# Tuning a minibinder against MraZ

The target was MraZ, a transcriptional regulator from Gammaproteobacteria. Its binding site combined a leucine- and isoleucine-rich helical surface with a loop bearing acidic side chains.

Target sequence: MFRGATTINLDSKGRIAIPAKYRERLYSACSGQLVITIDLELPCLTLFPIPHWEQLERQLQSLSNTNPIHLSIKRLLLGHASEVEMDKNARLVLPPKLREHAQLEKHLLLAGMGNTFQIWDEAQWNERIRQDMDAHSGHDWSPDEMPDLKF

Starting binder, 67 residues: GETELEREAQEVIRTFDDPYYKRKLRRALRRLRRAKRRGASDREIFRLQVRLALAIVLANAAKEAEQ

Folding the sequences together gives this model.
Amino acid sequence: MFRGATTINLDSKGRIAIPAKYRERLYSACSGQLVITIDLELPCLTLFPIPHWEQLERQLQSLSNTNPIHLSIKRLLLGHASEVEMDKNARLVLPPKLREHAQLEKHLLLAGMGNTFQIWDEAQWNERIRQDMDAHSGHDWSPDEMPDLKF
Amino acid sequence: GETELEREAQEVIRTFDDPYYKRKLRRALRRLRRAKRRGASDREIFRLQVRLALAIVLANAAKEAEQ
């Protein structure tokens, strides 16, 4: 399970270094082999260890070939996916088109999301946290959708 | 009324005990329902349906990965 957020930098060759705390688990879980793709809602990238990506692919294969919602999911996820591998120094090359999609500059954040990671531009991450804190304070909640909490 | 997609989302919420995926599913479901109530365009409804369906797929993949 991958947790927490770590500041990382994008180097001049378009690479990031995976933080040391994740390296042993990634090598043992996937031999450093991952898939990176876009997020459909957020200006970030999602990084999947290959075994988790393969489970996602199985779920996609079970979807209807005639349902336009299912076809849209397949085109978006599979069409932007790129295989990446950690080198001997635990670095990954981020594909240029994906860096452009997420508007990645130099200062990035790698966030563990359980079985996957997100890669954010640090400024975009800070803005998203501010928006999430505003939404948690009640803006996204309606009385109809949230019963009284009792402690 | 509830659509089949909305029922599927609720079933995953009931059967997958993972707070992160439950929250993502509930948020996607809430956004779709709000848009339907305010009479959003067919294009906006479709986009929100795609996002809800994607949240279901991702939750199911994560559920399988933890087994």
């Amino acid at each position: 399970m991958f947790r927490g957020a770590t500041t990382i930098n994008l180097d001049s060759k378009g690479r990031i270094a995976i933080p040391a705390k994740y390296r042993e688990r990634l090598y043992s879980a996937c031999s450093g082999q991952l898939v990176i793709t876009i997020d459909l809602e957020l200006p970030c990238l999602t990084l999947f260890p290959i075994p988790h990506w393969e489970q996602l692919e199985r779920q996609l294969q079970s979807l209807s070939n005639t349902n336009p919602i299912h076809l849209s999911i397949k085109r978006l996820l599979l069409g932007h996916a790129s295989e990446v591998e950690m080198d001997k120094n635990a670095r990954l090359v981020l594909p240029p088109k994906l860096r452009e999609h997420a508007q990645l500059e130099k200062h990035l954040l790698l966030a563990g999301m359980g079985n996957t990671f997100q890669i954010w531009d640090e400024a975009q991450w800070n803005e998203r946290i501010r928006q999430d804190m505003d939404a948690h304070s009640g803006h996204d909640w309606s009385p109809d959708e949230m019963p009284d909490l009792k402690f | 009324g509830e659509t089949e997609l909305e029922r599927e989302a609720q079933e995953v919420i009931r059967t997958f005990d993972d707070p992160y995926y439950k929250r993502k599913l509930r948020r996607a479901l809430r956004r779709l329902r709000r848009a339907k109530r305010r009479g959003a365009s067919d294009r906006e409804i479709f986009r929100l349906q795609v996002r809800l369906a994607l949240a279901i797929v991702l939750a199911n993949a994560a559920k399988e990965a933890e087994q």

All structures and binding effects here were computed, and none was measured.

At the start, the binder's third helix supplied most of the interface. Its Phe46 rested on target Pro68, Ile69 and Ser72, while its Leu54, Val57 and Leu58 met aliphatic side chains. Binder Arg31 and Arg51 formed salt bridges with target Glu41, and binder Tyr20, on the second helix, lay against target Met113. Each new design was made from the best so far, called the incumbent.

## The second helix and the C-terminal end

The first design combined Arg30→Leu and Glu64→Ser. Predicted verdict: an equivalent binder. Leu30, on the second helix, reached target Asp144, where arginine had found no steady partner. Near the end of the third helix, the short Ser64 only grazed target Gln55 and Gln59 and gave up glutamate's salt bridge to target Arg58. Either that bridge was worth little or the changes offset each other.

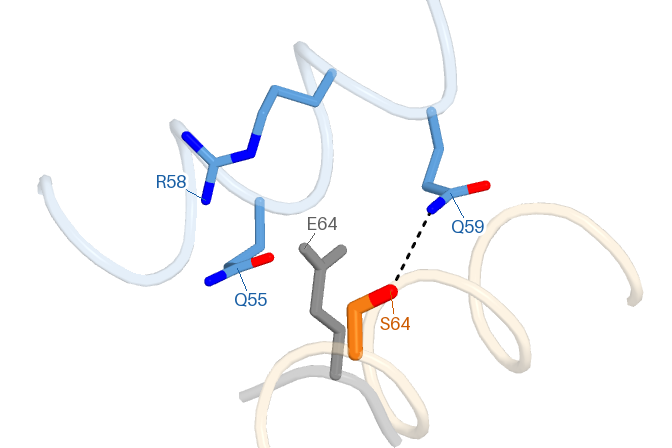
Glu64→Ser beside target Gln55, Arg58 and Gln59, with the old side chain gray, the new one orange and target residues blue. Only one of the repeated predictions is pictured each time, with dashes for its possible hydrogen bonds; the text counts only contacts that most of the models share.

Carrying Arg23→Ser and Arg34→Glu, the modelled complex appeared about as stable as the incumbent. On the second helix, Ser23 brushed target Glu145, while Glu34 lost arginine's faint contacts with target Ser142 and Glu145. Binder Arg26 gained a hydrogen bond to the backbone of target Asp144, and binder Arg27 a salt bridge to target Asp140, with no net benefit.

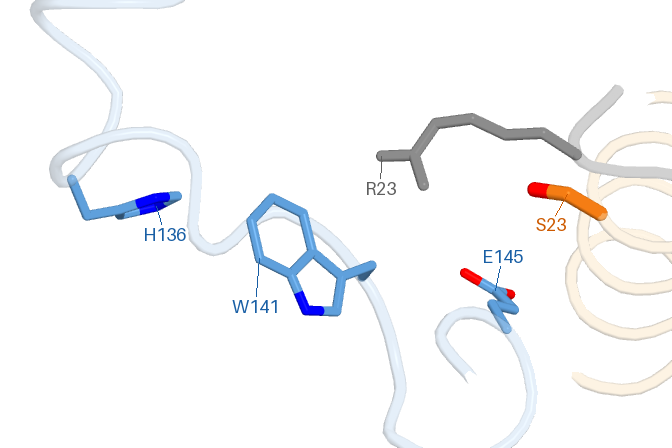
Arg23→Ser with target His136, Trp141 and Glu145.

One would have expected the Asp18→Phe design to bind about as tightly as the incumbent. The aspartate, in a binder loop, had no steady partner, whereas the ring lay against target Met1 and Asn115. Binder Leu58 also reached target Phe48. Added contact was evidently not enough, and the starting design stayed.

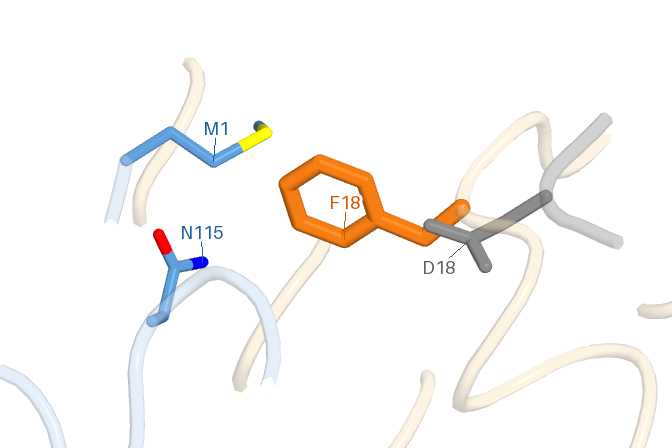
Asp18→Phe with target Met1 and Asn115.

Arg34→Asn and Glu64→Asp, placed in the incumbent, left predicted binding about where it was. Asn34 lost arginine's glancing contacts. The shorter acid at binder position 64 traded packing on target Gln55 and the bridge to target Arg58 for a hydrogen bond to target Gln59, plausibly an even exchange.

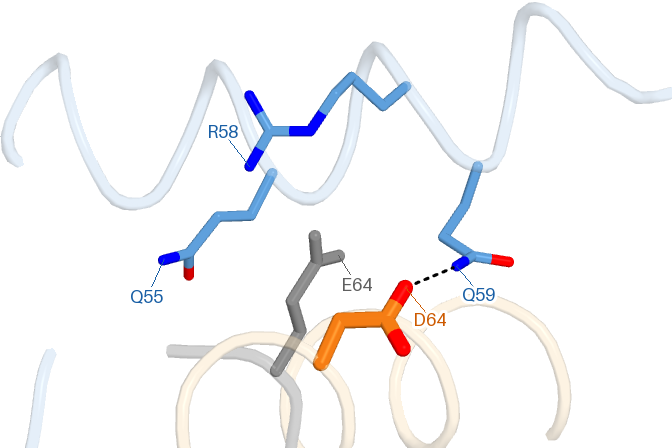
Glu64→Asp with target Gln55, Arg58 and Gln59.

Next came Ala65→Leu, and the computed verdict was an improved binder. At the end of the third helix, alanine had only skimmed target His52, Gln55 and Asn115. Leucine settled on target Pro51 and His52, probably because it was long enough to cover their rings. Binder Leu58 gained target Phe48, and binder Ala61 gained target Gln55. Although binder Glu64 lost its salt bridge, this design became the incumbent.

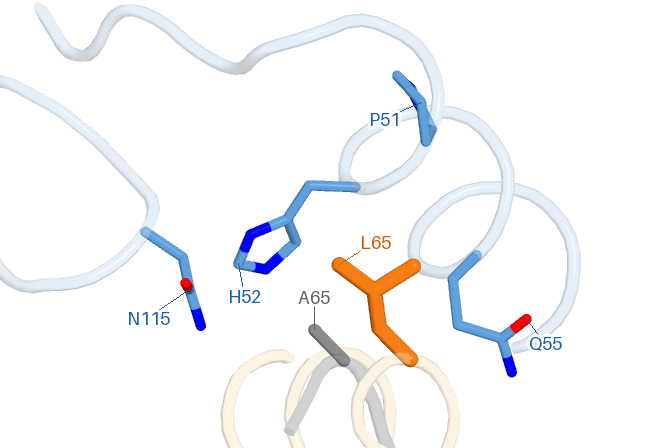
Ala65→Leu with target Pro51, His52, Gln55 and Asn115.

## The Ile69 patch and outlying positions

With Arg34→Leu and Phe46→Thr, the predicted complex looked less stable than the incumbent. Leu34 lost only a faint touch on target His139. Thr46, however, abandoned the whole target patch of Pro68, Ile69 and Ser72, and binder Arg51 lost its bridge to target Glu41. The missing ring was the likelier cause, though this pairing could not isolate it.

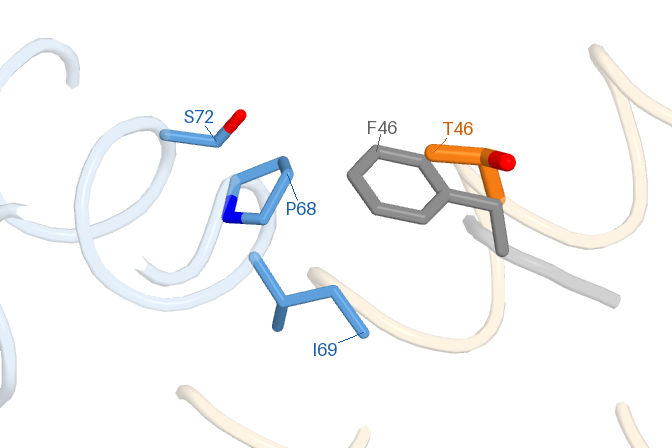
Phe46→Thr with target Pro68, Ile69 and Ser72.

The design with Gln49→Val and Glu64→His was expected to bind far more weakly than the incumbent. Val49 still met target Ile69, and His64 kept target Gln55 while adding a hydrogen bond to target Gln59. These contacts did not explain the drop. Valine's low helix propensity may have mattered, but neither mutation was tried alone.

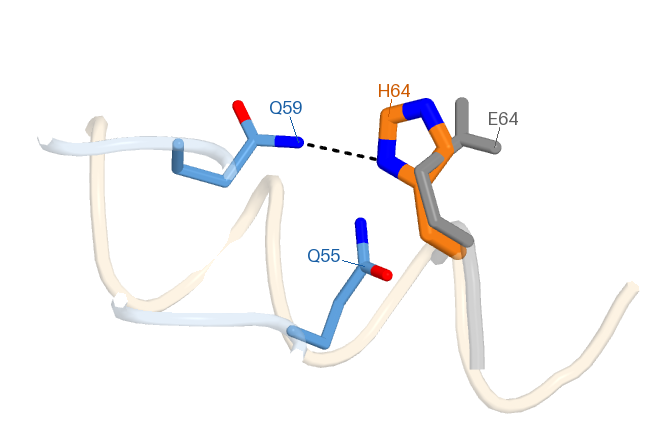
Glu64→His with target Gln55 and Gln59.

Phe46→Leu, on its own, shifted predicted binding unfavorably. Leucine held on to target Ile69 but let go of Pro68 and Ser72. New contacts from binder Arg30 to target Glu145 and from binder Leu65 to target Gln55 did not compensate. The patch seemed to need the breadth of a ring as well as hydrophobicity.

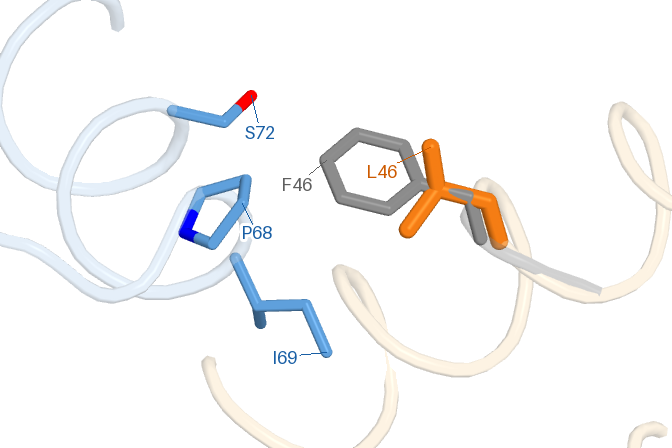
Phe46→Leu with target Pro68, Ile69 and Ser72.

For Glu2→Pro with Arg33→Gln, the prediction was an equivalent binder. Position 2 lay in the binder's N-terminal loop and position 33 in its second helix. Neither engaged the target before or after, which fitted the result.

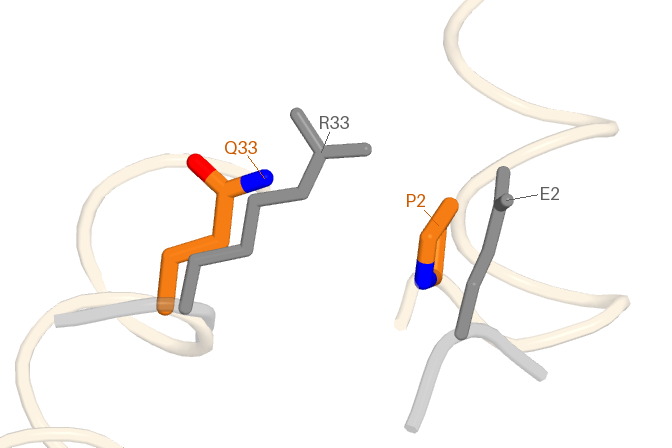
Glu2→Pro and Arg33→Gln, with no target residue near enough to draw.

Bearing Arg23→Gly and Arg51→Gln, the computed complex seemed about as stable as the incumbent. Gly23 lost a light touch on target Asp144. Gln51 still leaned on target Glu41, but lacked arginine's salt bridge to it and its hydrogen bond to the backbone of target Leu40. Those polar links therefore looked dispensable in this setting.

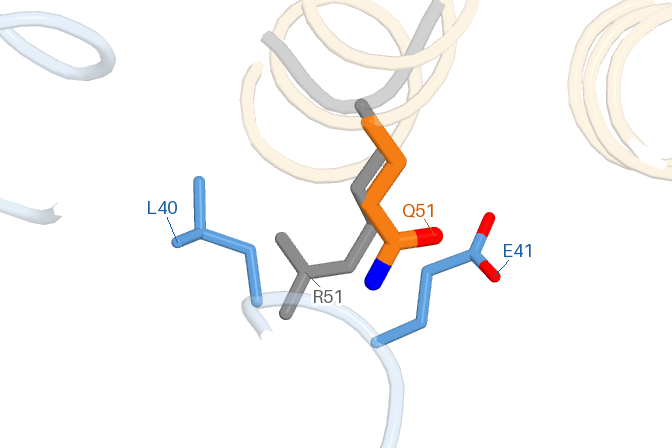
Arg51→Gln with target Leu40 and Glu41.

From Phe46→Asn, one would have expected far weaker binding than the incumbent's. The small polar amide scarcely reached target Ile69 and left Pro68 and Ser72 uncovered. As a lone mutation, it was strong evidence that this patch favored a broad nonpolar partner.

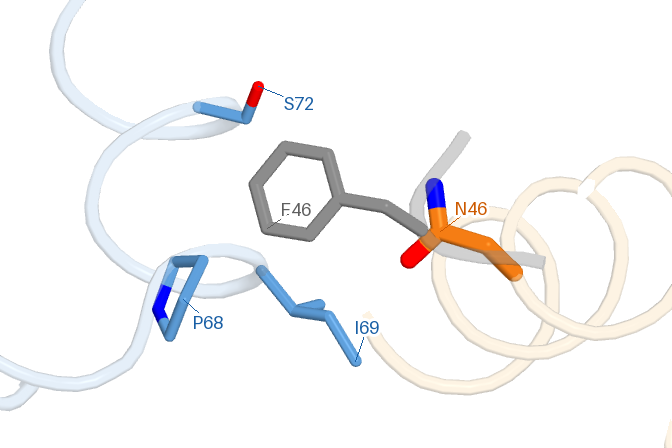
Phe46→Asn with target Pro68, Ile69 and Ser72.

## The middle of the third helix

Introducing Val57→Phe left modelled binding essentially unchanged. Valine already touched target Leu56, Leu60 and Leu63, and the ring added target Gln59 and Leu77. The binder's second helix also gained contacts, but its Gln49, Leu58 and Asn60 lost target Ile69, Phe48 and Gln59, respectively. The extra bulk apparently just redistributed the packing.

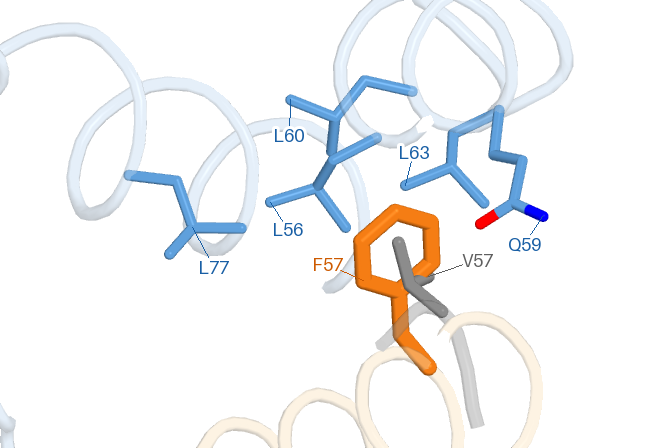
Val57→Phe with target Leu56, Gln59, Leu60, Leu63 and Leu77.

Leu58→Glu was then paired with Glu64→Ile. Predicted verdict: an impaired binder. Leu58 had nestled against target Phe48 and Leu56, whereas glutamate only grazed Leu56. Ile64 kept target Gln55, but the binder shifted on the target and its Leu65 lost target Pro51. A charge facing a hydrophobic surface was the plausible culprit, though it was not tested alone.

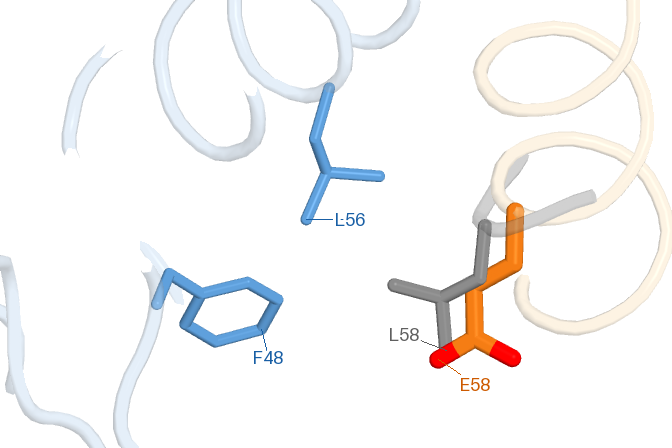
Leu58→Glu with target Phe48 and Leu56.

Carrying Ala53→Leu, the modelled complex appeared about as stable as the incumbent. Alanine had hardly reached target Ile69 and Ile73, while leucine met both, plus target Leu63 and His70. Binder Val57 meanwhile lost Leu63 and gained target Gln59, so leucine may partly have taken over a neighbor's job. Ala65→Leu remained the only mutation retained.

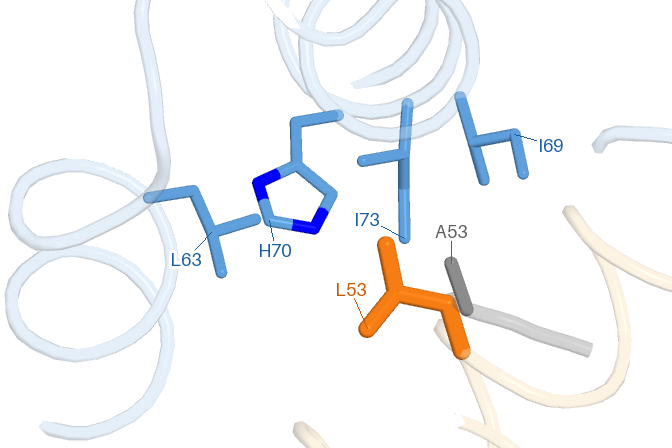
Ala53→Leu with target Leu63, Ile69, His70 and Ile73.

## The acidic loop and the helical surface beside it

With Lys24→Arg and Ala53→Gly, the binder was expected to hold the target more tightly than the incumbent did. Lys24 had paired with Asp148 near the target's C-terminus, but arginine bridged to Asp39 in the target's acidic loop. Gly53 kept only a faint touch on target Ile73, and binder Tyr20 gained a hydrogen bond to target Gln118. Arginine's long reach and forked tip suit carboxylates, which may have helped, but credit could not be divided. Both mutations were carried forward.

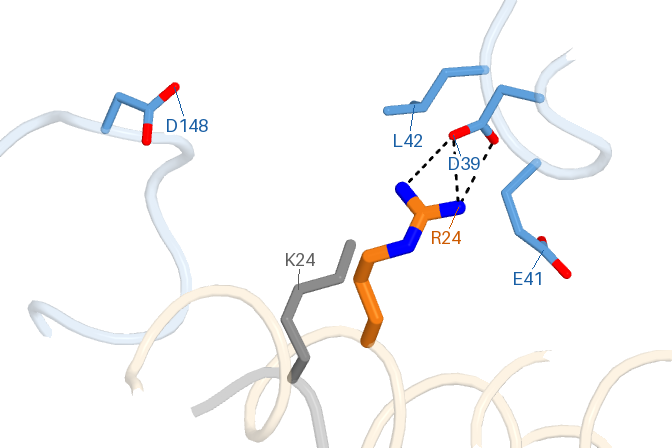
Lys24→Arg with target Asp39, Glu41, Leu42 and Asp148.

Tyr20→Phe and Ala28→Leu, placed in that incumbent, shifted predicted binding favorably. Phe20 stayed on target Met113 but, lacking the hydroxyl, lost the bond to target Gln118. Leu28 reached target Glu41 where alanine had made no steady contact, and binder Leu54 gained target Ile73. A more nonpolar face on the second helix may have fitted more snugly. The pair entered the incumbent together.

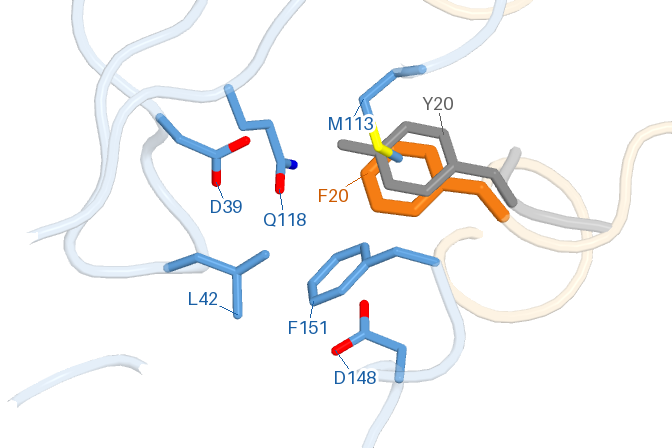
Tyr20→Phe with target residues including Leu42, Met113 and Gln118.

For Arg24→Tyr with Gly53→Leu, the computed verdict was a severely impaired binder. Tyr24 lost both the bridge to target Asp39 and the packing on target Glu41, and binder Leu28 also came away from Glu41. Leu53 gained target Ile69, His70 and Ile73. Since leucine had been tolerated there earlier, losing hold of the acidic loop was the likelier cause, although the surrounding sequence had changed.

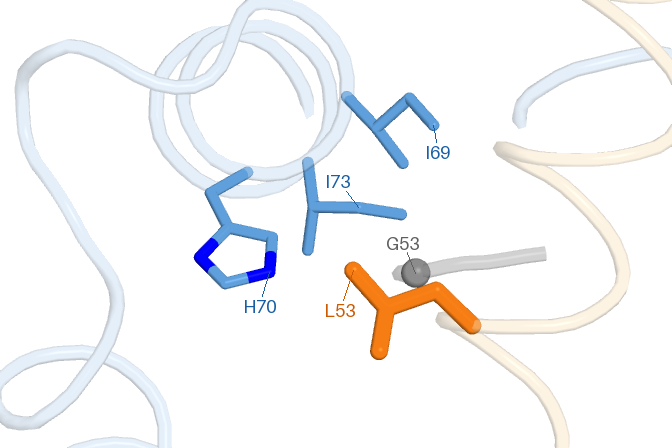
Gly53→Leu with target Ile69, His70 and Ile73.

One would have expected the design with Glu2→Pro and Leu54→Gly to bind more tightly than the incumbent. Position 2 still made no steady contact. Leu54 had pressed on target Leu40, Ile73 and Leu77, while glycine merely brushed the first two. However, binder Arg24 and Arg27 gained salt bridges to target Glu41, and binder Arg51 swapped its own bridge for a hydrogen bond to the backbone of target Leu40. Removing bulk perhaps let the arginines settle against the loop, though a contribution from proline could not be excluded. Both mutations were kept.

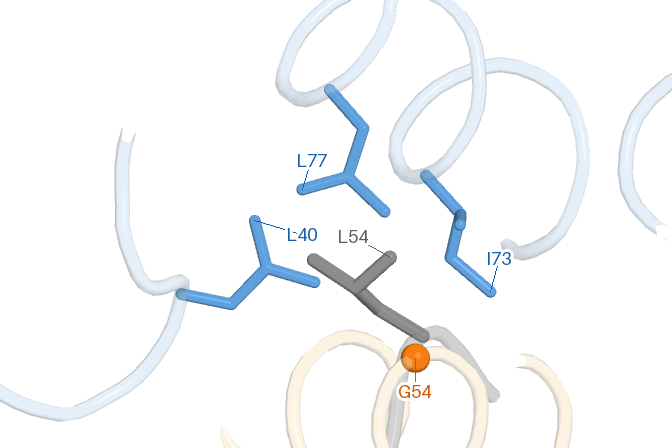
Leu54→Gly with target Leu40, Ile73 and Leu77.

Adding Phe46→Trp and Glu64→Asp moved predicted binding in the unfavorable direction. Tryptophan retained target Pro68 and Ile69 but lost Ser72, while Asp64 kept target Gln55 and added a hydrogen bond to target Gln59. Aspartate had appeared in a neutral design before, so suspicion fell on the fit of the larger ring, without proof.

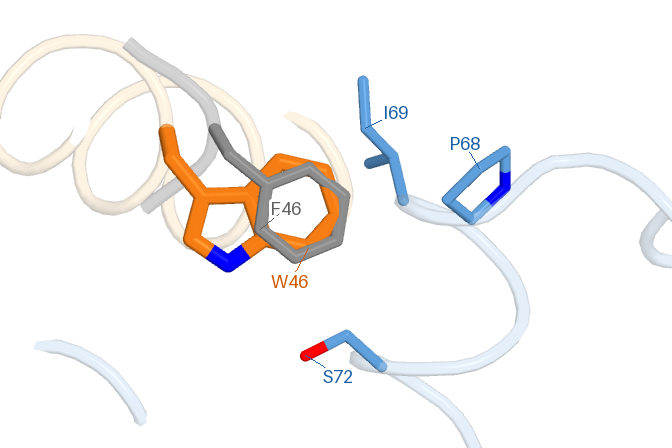
Phe46→Trp with target Pro68, Ile69 and Ser72.

## The interface as a whole

The best design carried Glu2→Pro, Tyr20→Phe, Lys24→Arg, Ala28→Leu, Ala53→Gly, Leu54→Gly and Ala65→Leu. It was predicted to bind far better than the start, with a confidently modelled interface.

Final sequence: GPTELEREAQEVIRTFDDPFYKRRLRRLLRRLRRAKRRGASDREIFRLQVRLGGAIVLANAAKELEQ

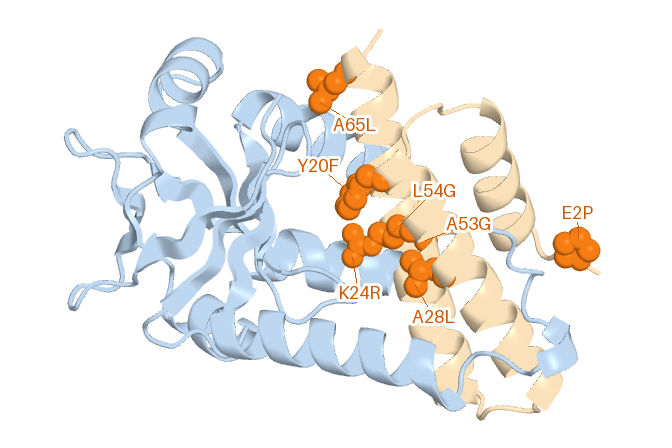
The final complex, with the target pale blue, the binder pale orange and side chains that differ from the start as orange spheres.

The predictions favored a third helix with nonpolar anchors along its length. Binder Phe46, covering target Pro68, Ile69 and Ser72, was the best supported, since every design that replaced it fared worse. Binder Val50, Val57, Leu58 and Ala61 continued that face, and Leu65 against target His52 extended it, a mutation that helped on its own. Between these anchors, glycines at binder positions 53 and 54 were favored, though each arrived with another mutation.

On the second helix, the predictions favored positive charge aimed at target Asp39 and Glu41, supplied by binder Arg24, Arg27 and Arg31, although the last also sat near the like charge of target Arg128. Nonpolar binder residues accompanied them, with Phe20 on target Met113 and Leu28 on target Glu41.

The predictions argued against smaller or polar residues at binder position 46. Paired mutations also cautioned against tryptophan there, an acid at 58, tyrosine at 24, and Val49 together with His64. Simply adding bulk at binder positions 18, 53 or 57 made more contact without improving predicted binding.